# Changes to a minibinder against an ASCH domain-containing protein

The target is an ASCH domain-containing protein from Bacteroidota.

Target sequence: MKTYVITISKHFLTTHKRAGEETNFKEKFLNGEKIHTIRVNHPLWEKRIKEAQEGRAVLSVRQWTGKPYRSKQVEVARLTAENGIGVQQLEIFDFMRPAKVDSCQLVDLRDLANNDGLSFSDWYHWFRLADVKKPMAIIHFTEFRY

Starting minibinder sequence: QRLSPLDRRLLRLAERYREPMGSAFEFVKDFIESGRPGDPDYYDDALQFLEEEAYENPAAARLRREFLAILRSE

Co-folded model of the target and the binder:
């Protein structure tokens, strides 16, 4: 049984306007406010999530207890097919237009941000420096789909 | 593409393994180049990919060890 780790950040990124502040992602995940995360490399995540949906892997949601790579991680949850986990393809055009999900659905960026556990302003500053030329993965912790 | 100094160092490291990694190299490159600057979560995703590749590819195991060493030095 493989375990795929999904680390959720404890603090806002060093490049963020709120750098060093706590995200509260753990609490938001546990209370159902943060229902997905967004990662690069959609083909890889599509493969990993399929394996987990078919019962050959579990997702381990974790958070560093201190500095990344110099502290222990705690497991916040283990997710399986029973949790309804999934993946959708995300294309972010220019942060002004709706995003495209699964090549056909237009999704309001504010909806993406809220489901990611962020205000739109914080979500924008989280992703504004990312290279969005290639599709990203929306990794769903729940049965929710766009 | 405006890569951070850390991202550039990691990419140069990964380039040394381009040939023995084959098509798997493009996944590592994508993690480094597409990631959010300063986001350790993306580096975790890359390390996990390399661990999976290491099962059948010793070059991926070596790359993973060096990748992690750089991250720990930050």
């Amino acid at each position: 049984m493989k375990t795929y780790v999904i680390t959720i950040s404890k603090h806002f990124l060093t490049t963020h306007k709120r750098a060093g502040e706590e995200t509260n992602f753990k609490e938001k995940f546990l209370n159902g406010e943060k229902i997905h995360t967004i990662r690069v490399n959609h083909p890889l995540w599509e493969k990993r999530i399929k394996e987990a949906q078919e019962g050959r892997a579990v997702l381990s949601v974790r958070q560093w207890t201190g500095k990344p790579y110099r502290s222990k991680q705690v497991e916040v949850a283990r997710l399986t097919a029973e949790n309804g986990i999934g993946v959708q393809q995300l294309e972010i055009f220019d942060f002004m237009r709706p995003a495209k999900v699964d090549s056909c659905q237009l999704v309001d960026l504010r909806d993406l941000a809220n489901n990611d556990g962020l205000s739109f302003s914080d979500w924008y500053h989280w992703f504004r420096l990312a290279d969005v030329k290639k599709p990203m993965a929306i990794i769903h912790f729940t049965e929710f789909r766009y | 593409q405006r890569l951070s100094p850390l991202d550039r160092r990691l990419l140069r490291l990964a380039e040394r393994y381009r040939e023995p990694m084959g098509s798997a190299f493009e996944f590592v490159k994508d993690f480094i180049e597409s990631g959010r600057p300063g986001d350790p979560d993306y580096y975790d995703d890359a390390l996990q990919f390399l661990e999976e590749e290491a099962y059948e590819n010793p070059a991926a195991a070596r790359l993973r060890r060096e990748f992690l060493a750089i991250l720990r030095s930050e």

All structures and effects on binding here are a prediction model's estimates, presumably sensible but not measured.

## Step 1: F31Y

With the starting design as the template, what does adding a hydroxyl to the binder's F31, in helix 2, do?

Result: F31Y ranks about level with the template, which stays. Tyrosine lies against the target's V40, N41 and L44 just as phenylalanine does, and the hydroxyl finds no partner. Nearby, the binder's F27 loses contact with target N41.

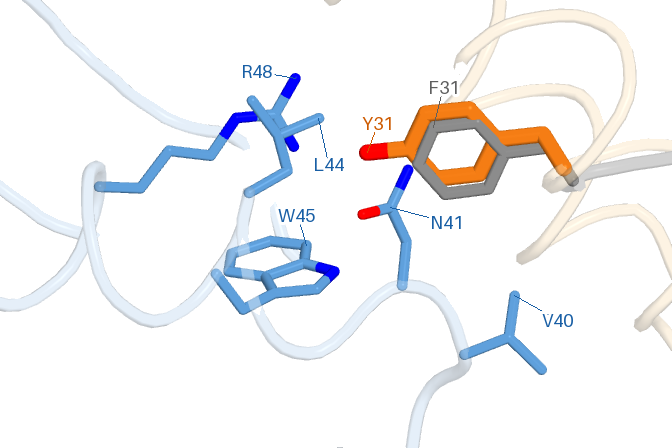
F31Y beside target V40, N41 and L44, with the old side chain gray, the new one orange and target residues blue. Dashes in these pictures mark polar contacts in a single prediction; the description keeps to bonds found in a majority of the models.

## Step 2: D45G

What happens when the binder's D45, in helix 3, gives up its side chain?

Result: D45G is predicted to diminish binding and is dropped. Aspartate forms a salt bridge with target R39 and rests against target W45. The variant cannot be placed reliably, but glycine could supply neither side-chain contact and may also loosen the helix.

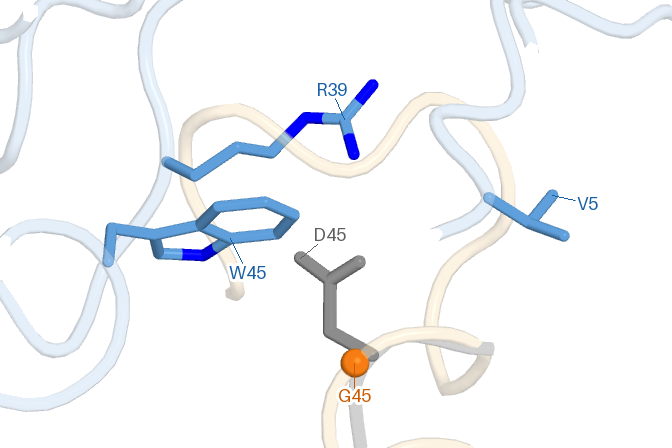
D45G laid onto the template's pose, near target V5, R39 and W45.

## Step 3: F31D

How does a small acid fare in place of the binder's aromatic F31?

Result: F31D makes little difference in the prediction and is not kept. Aspartate only grazes target V40 and N41 and no longer reaches L44. Elsewhere, binder D45 gains a hydrogen bond to target W45, while binder D41 loses its salt bridge to target R39. The ring appears dispensable despite its contacts.

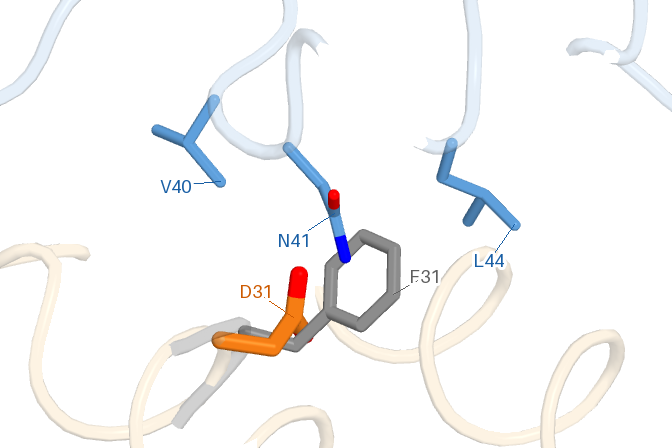
F31D with target V40, N41 and L44.

## Step 4: L71K

What if the binder's L71, in helix 4, becomes lysine?

Result: L71K ranks lower, so leucine stays. Leucine sits against the ring of target Y69, a surface that plausibly suits a hydrocarbon side chain better than a charged one. The variant's pose is too uncertain to confirm this.

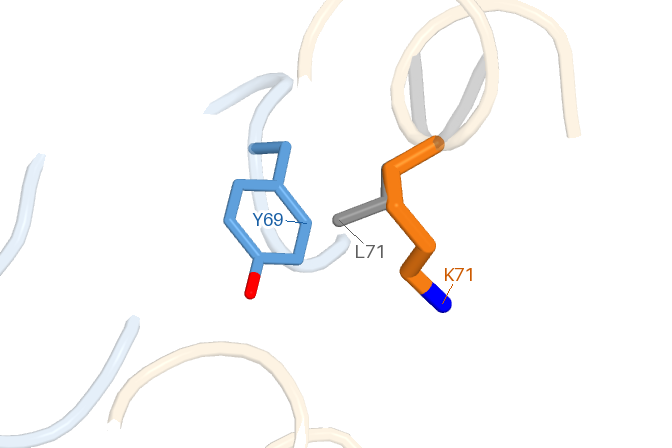
L71K next to target Y69.

## Step 5: R72P

What does proline do in place of the binder's R72, also in helix 4?

Result: The ranking hardly moves with R72P, and the template stands. Arginine lies against target Y69 and hydrogen-bonds to its backbone, while its own backbone bonds to target R70. Proline only brushes target P68 and Y69. However, binder Y43 now meets target Y69, and binder L68 and L71 make backbone hydrogen bonds to target R70, which may compensate.

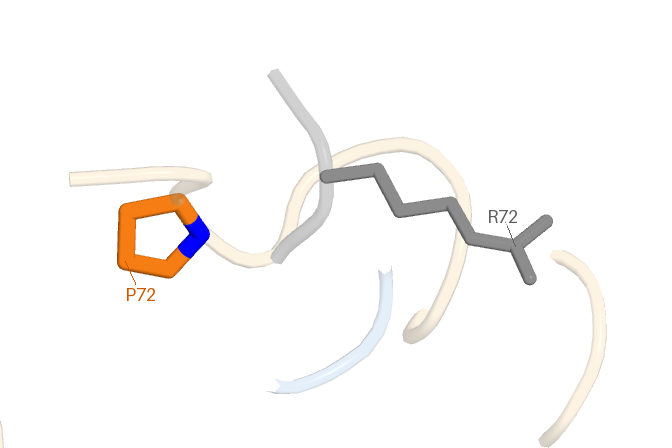
R72P with the old binder laid onto the new pose and no target residue near enough to draw.

## Step 6: D39K

What follows from reversing the charge of the binder's loop residue D39?

Result: D39K comes out behind in the prediction and is set aside. Aspartate touches target L13, whereas the lysine variant has no dependable pose. Repulsion from the target's nearby R39 is one possible cause.

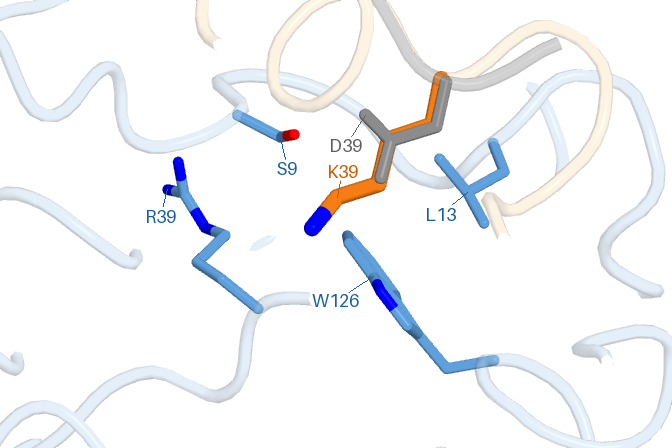
D39K among target S9, L13, R39 and W126.

## Step 7: D39V

And if the binder's D39 becomes an uncharged valine?

Result: D39V is computed to be roughly neutral and is not carried forward. Valine keeps the contact with target L13, although binder D41 loses its salt bridge to target R39. This suggests that lysine's predicted loss has more to do with the added positive charge than with the missing acid.

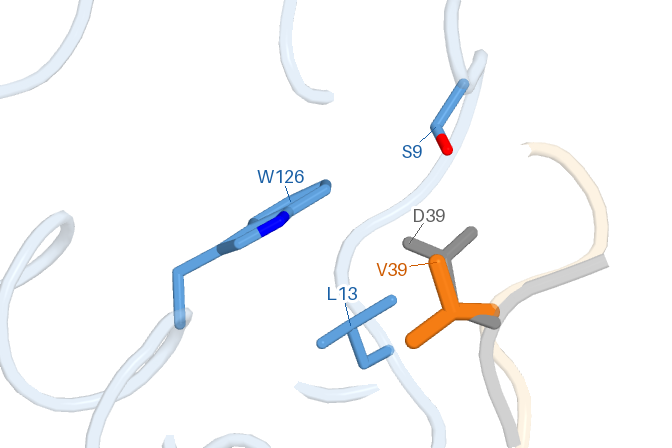
D39V with target S9, L13 and W126.

## Step 8: F27N

How does asparagine compare with the binder's F27, in helix 2?

Result: F27N is a large predicted gain and becomes the template. Phenylalanine merely leans on target N41, while asparagine hydrogen-bonds to it. A small amide probably suits this polar partner better than a bulky ring does. Elsewhere, binder E74 gains a backbone hydrogen bond to target R70, and binder P40 loses its nonpolar contact with target Y69.

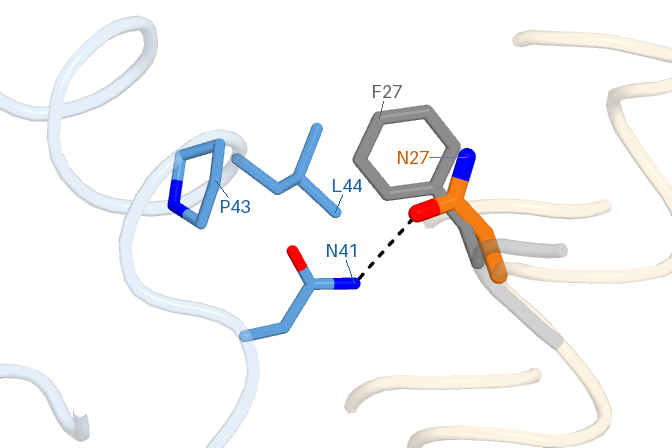
F27N beside target N41, P43 and L44.

## Step 9: D45I

What comes of putting isoleucine in place of the binder's D45?

Result: D45I ranks far lower than the template and is discarded. No trustworthy pose emerges. Isoleucine could in principle lie against target W45, but it cannot replace the salt bridge to target R39, which likely contributes to the loss.

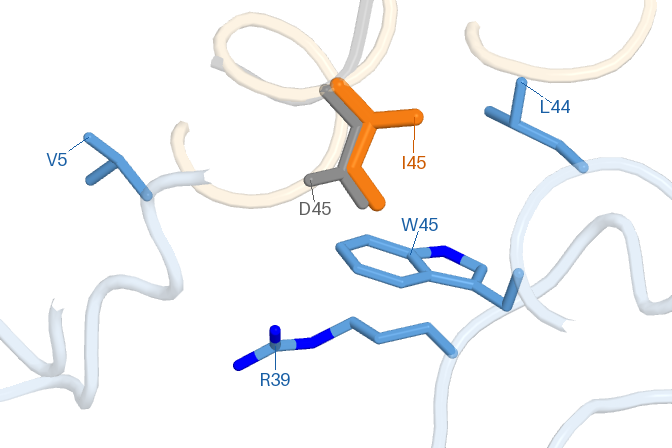
D45I near target V5, R39, L44 and W45.

## Step 10: D45E

What if the binder's D45 keeps its charge but grows by a carbon?

Result: D45E is computed to be unfavorable, and aspartate remains. Glutamate keeps the salt bridge to target R39 and adds a hydrogen bond to target W45, yet binder D41 loses its hold on target T7. Length seems to matter as well as charge, perhaps because the longer acid disturbs its neighbor's fit.

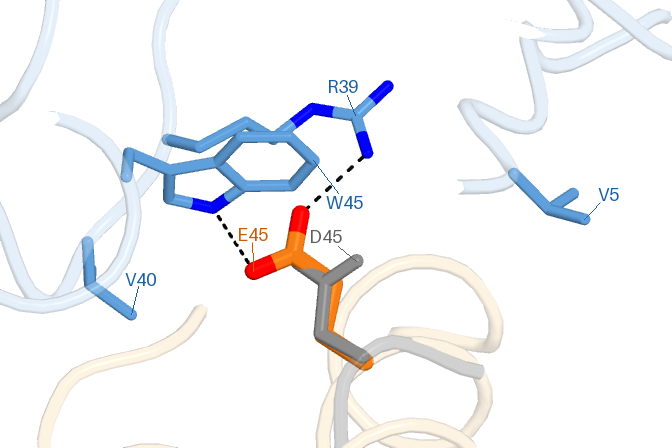
D45E with target V5, R39, V40 and W45.

## Step 11: E33K

How does a charge reversal play out at the binder's E33, in helix 2?

Result: E33K is a predicted loss and is left behind. Either side chain only skims target D131, so the effect may be indirect. Binder S34 loses its backbone hydrogen bond with target D131, binder D41 loses its hydrogen bond to target T7, and binder R36 comes close to the like charge of target R39.

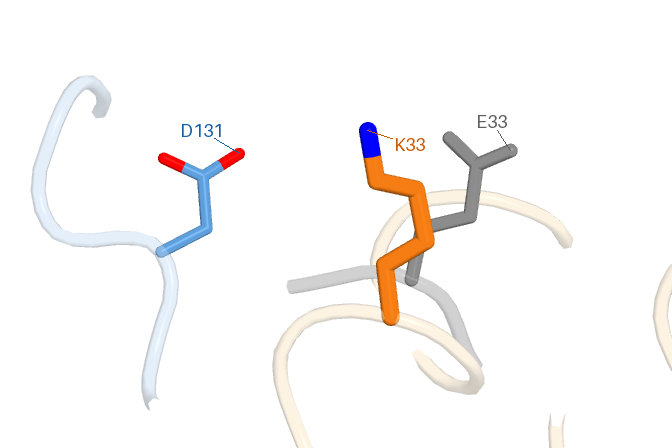
E33K beside target D131.

## Step 12: Y42G

What is the effect of reducing the binder's Y42, in helix 3, to glycine?

Result: Y42G ranks lower, leaving the template as it is. Tyrosine covers target R39 and V40, whereas glycine has only a glancing contact with target Y69. Binder D41 also loses its hydrogen bond to target T7, and binder R36 parts from target F127. The ring may help seat this whole region.

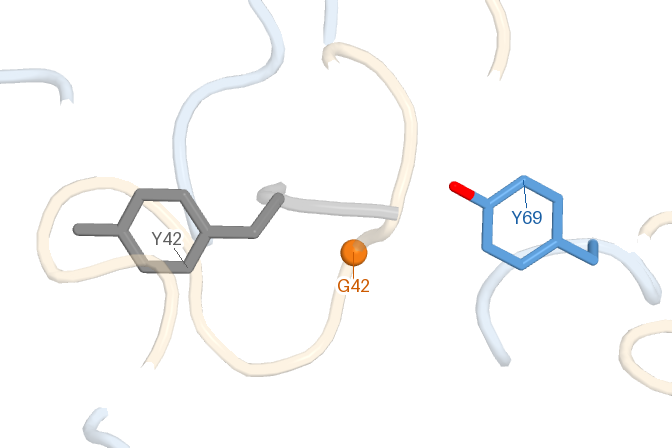
Y42G and target Y69, with the old binder laid onto the new pose.

## Step 13: E74W

What does tryptophan do in place of E74, at the binder's C-terminus?

Result: E74W is predicted to boost binding and joins F27N in the template. Both residues make a backbone hydrogen bond to target R70, and the only other difference is that binder R36 loses contact with target F127. These contacts do not explain the gain.

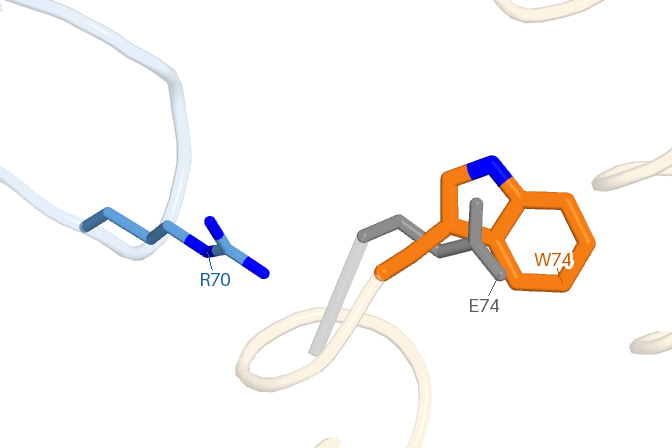
E74W next to target R70.

## Step 14: N27Y

How does tyrosine compare with the binder's N27?

Result: N27Y comes out far behind in the prediction, so asparagine is retained. Tyrosine presses against target N41 and L44, but the hydrogen bond to N41 is gone. A new contact between binder R2 and target L129 does not make up the difference. Both rings tried here trail asparagine by a wide margin, which points to a preference for a compact hydrogen-bonding group.

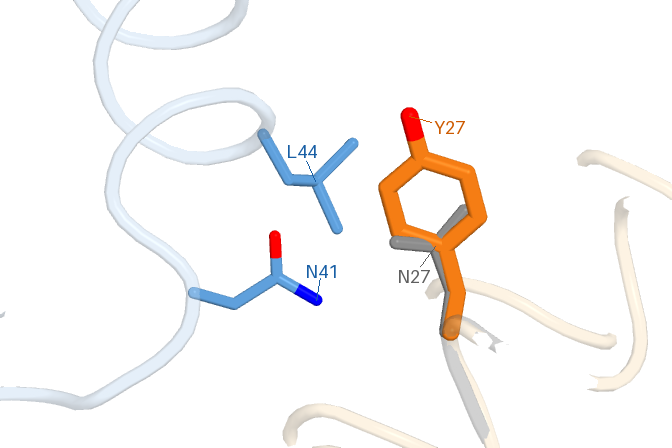
N27Y with target N41 and L44.

## Step 15: R36P

What happens when the binder's loop residue R36 becomes proline?

Result: R36P ranks higher and is added to the template. Arginine touches target L13 and W126, while proline nestles against target W126, F127 and A130. Binder D39 gains a hydrogen bond to target W126, and binder D45 fits more closely against target R39. Proline's nonpolar ring plausibly suits this aromatic patch and may also steady the loop.

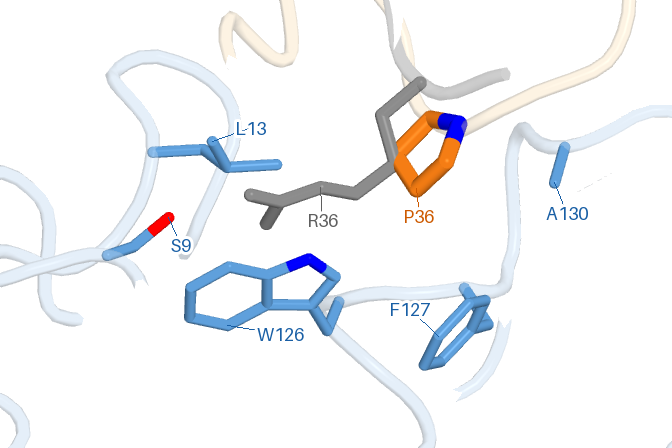
R36P among target L13, W126, F127 and A130.

## Step 16: D39M

With that proline in place, what does methionine do at the binder's D39?

Result: D39M leaves predicted binding about the same and is not adopted. Methionine lies against target L13 and W126, giving up the hydrogen bond to W126. Binder P36 slips off target A130, and binder D41 and D45 sit less snugly on target R39. The added nonpolar contact may offset these losses.

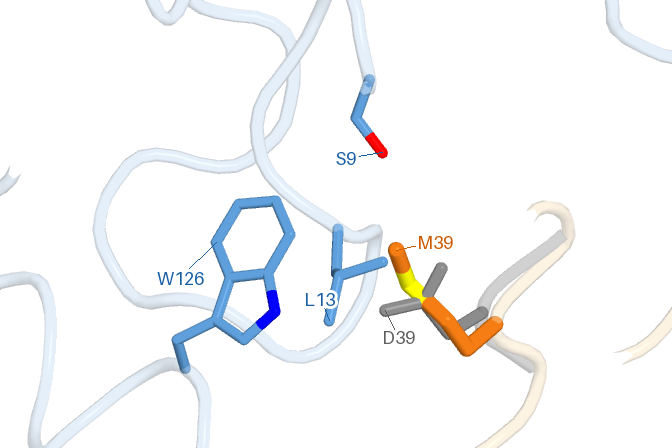
D39M with target S9, L13 and W126.

## Step 17: D41F

What if phenylalanine replaces the binder's D41, in helix 3?

Result: D41F is computed to be strongly unfavorable and is rejected. Aspartate hydrogen-bonds to target T7 and S9 and forms a salt bridge with target R39. The ring touches target T7, S9 and W64 but makes none of those polar bonds, and binder D39 also loses its hydrogen bond to target W126. A site lined by hydroxyls and an arginine seems to suit a small acid much better.

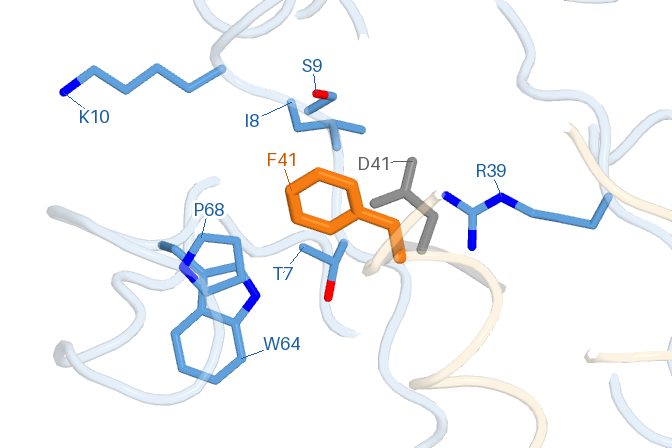
D41F surrounded by target T7, S9, R39 and W64.

## The design with F27N/R36P/E74W

The best design of the series carries F27N/R36P/E74W. It ranks far higher than the start, and its interface is predicted with confidence.

Final sequence: QRLSPLDRRLLRLAERYREPMGSAFENVKDFIESGPPGDPDYYDDALQFLEEEAYENPAAARLRREFLAILRSW

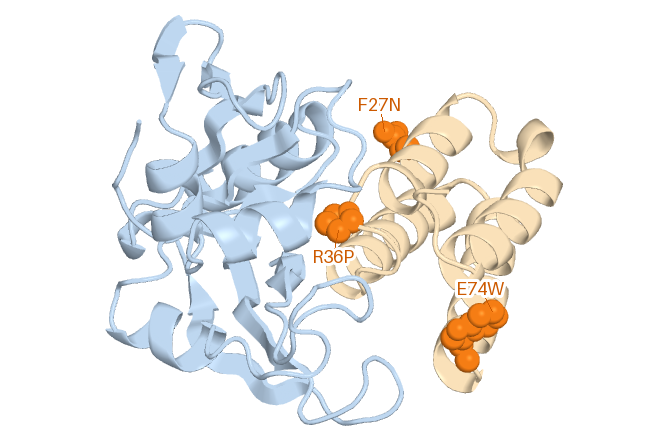
The whole final complex, with the target pale blue, the binder pale orange and the F27N/R36P/E74W side chains as orange spheres.

## What does this target want from a binder?

The predictions favor short acids at binder positions 41 and 45, both paired with target R39, with D41 also bonding to target T7 and S9. They strongly favor asparagine over the rings tried at binder position 27, facing target N41.

Around these polar contacts, they favor nonpolar surfaces: binder Y42 on target R39 and V40, binder P36 on target W126, F127 and A130, and binder L71 on target Y69. Tryptophan at binder position 74 also ranks higher, for no evident reason. Binder positions 31 and 72 tolerate the replacements tried, and position 39 accepts valine or methionine.

The binder changes to avoid, by these predictions, are aromatic rings at 27 or 41, glycine at 42, lysine at 33, 39 or 71, and replacing D45, even with glutamate.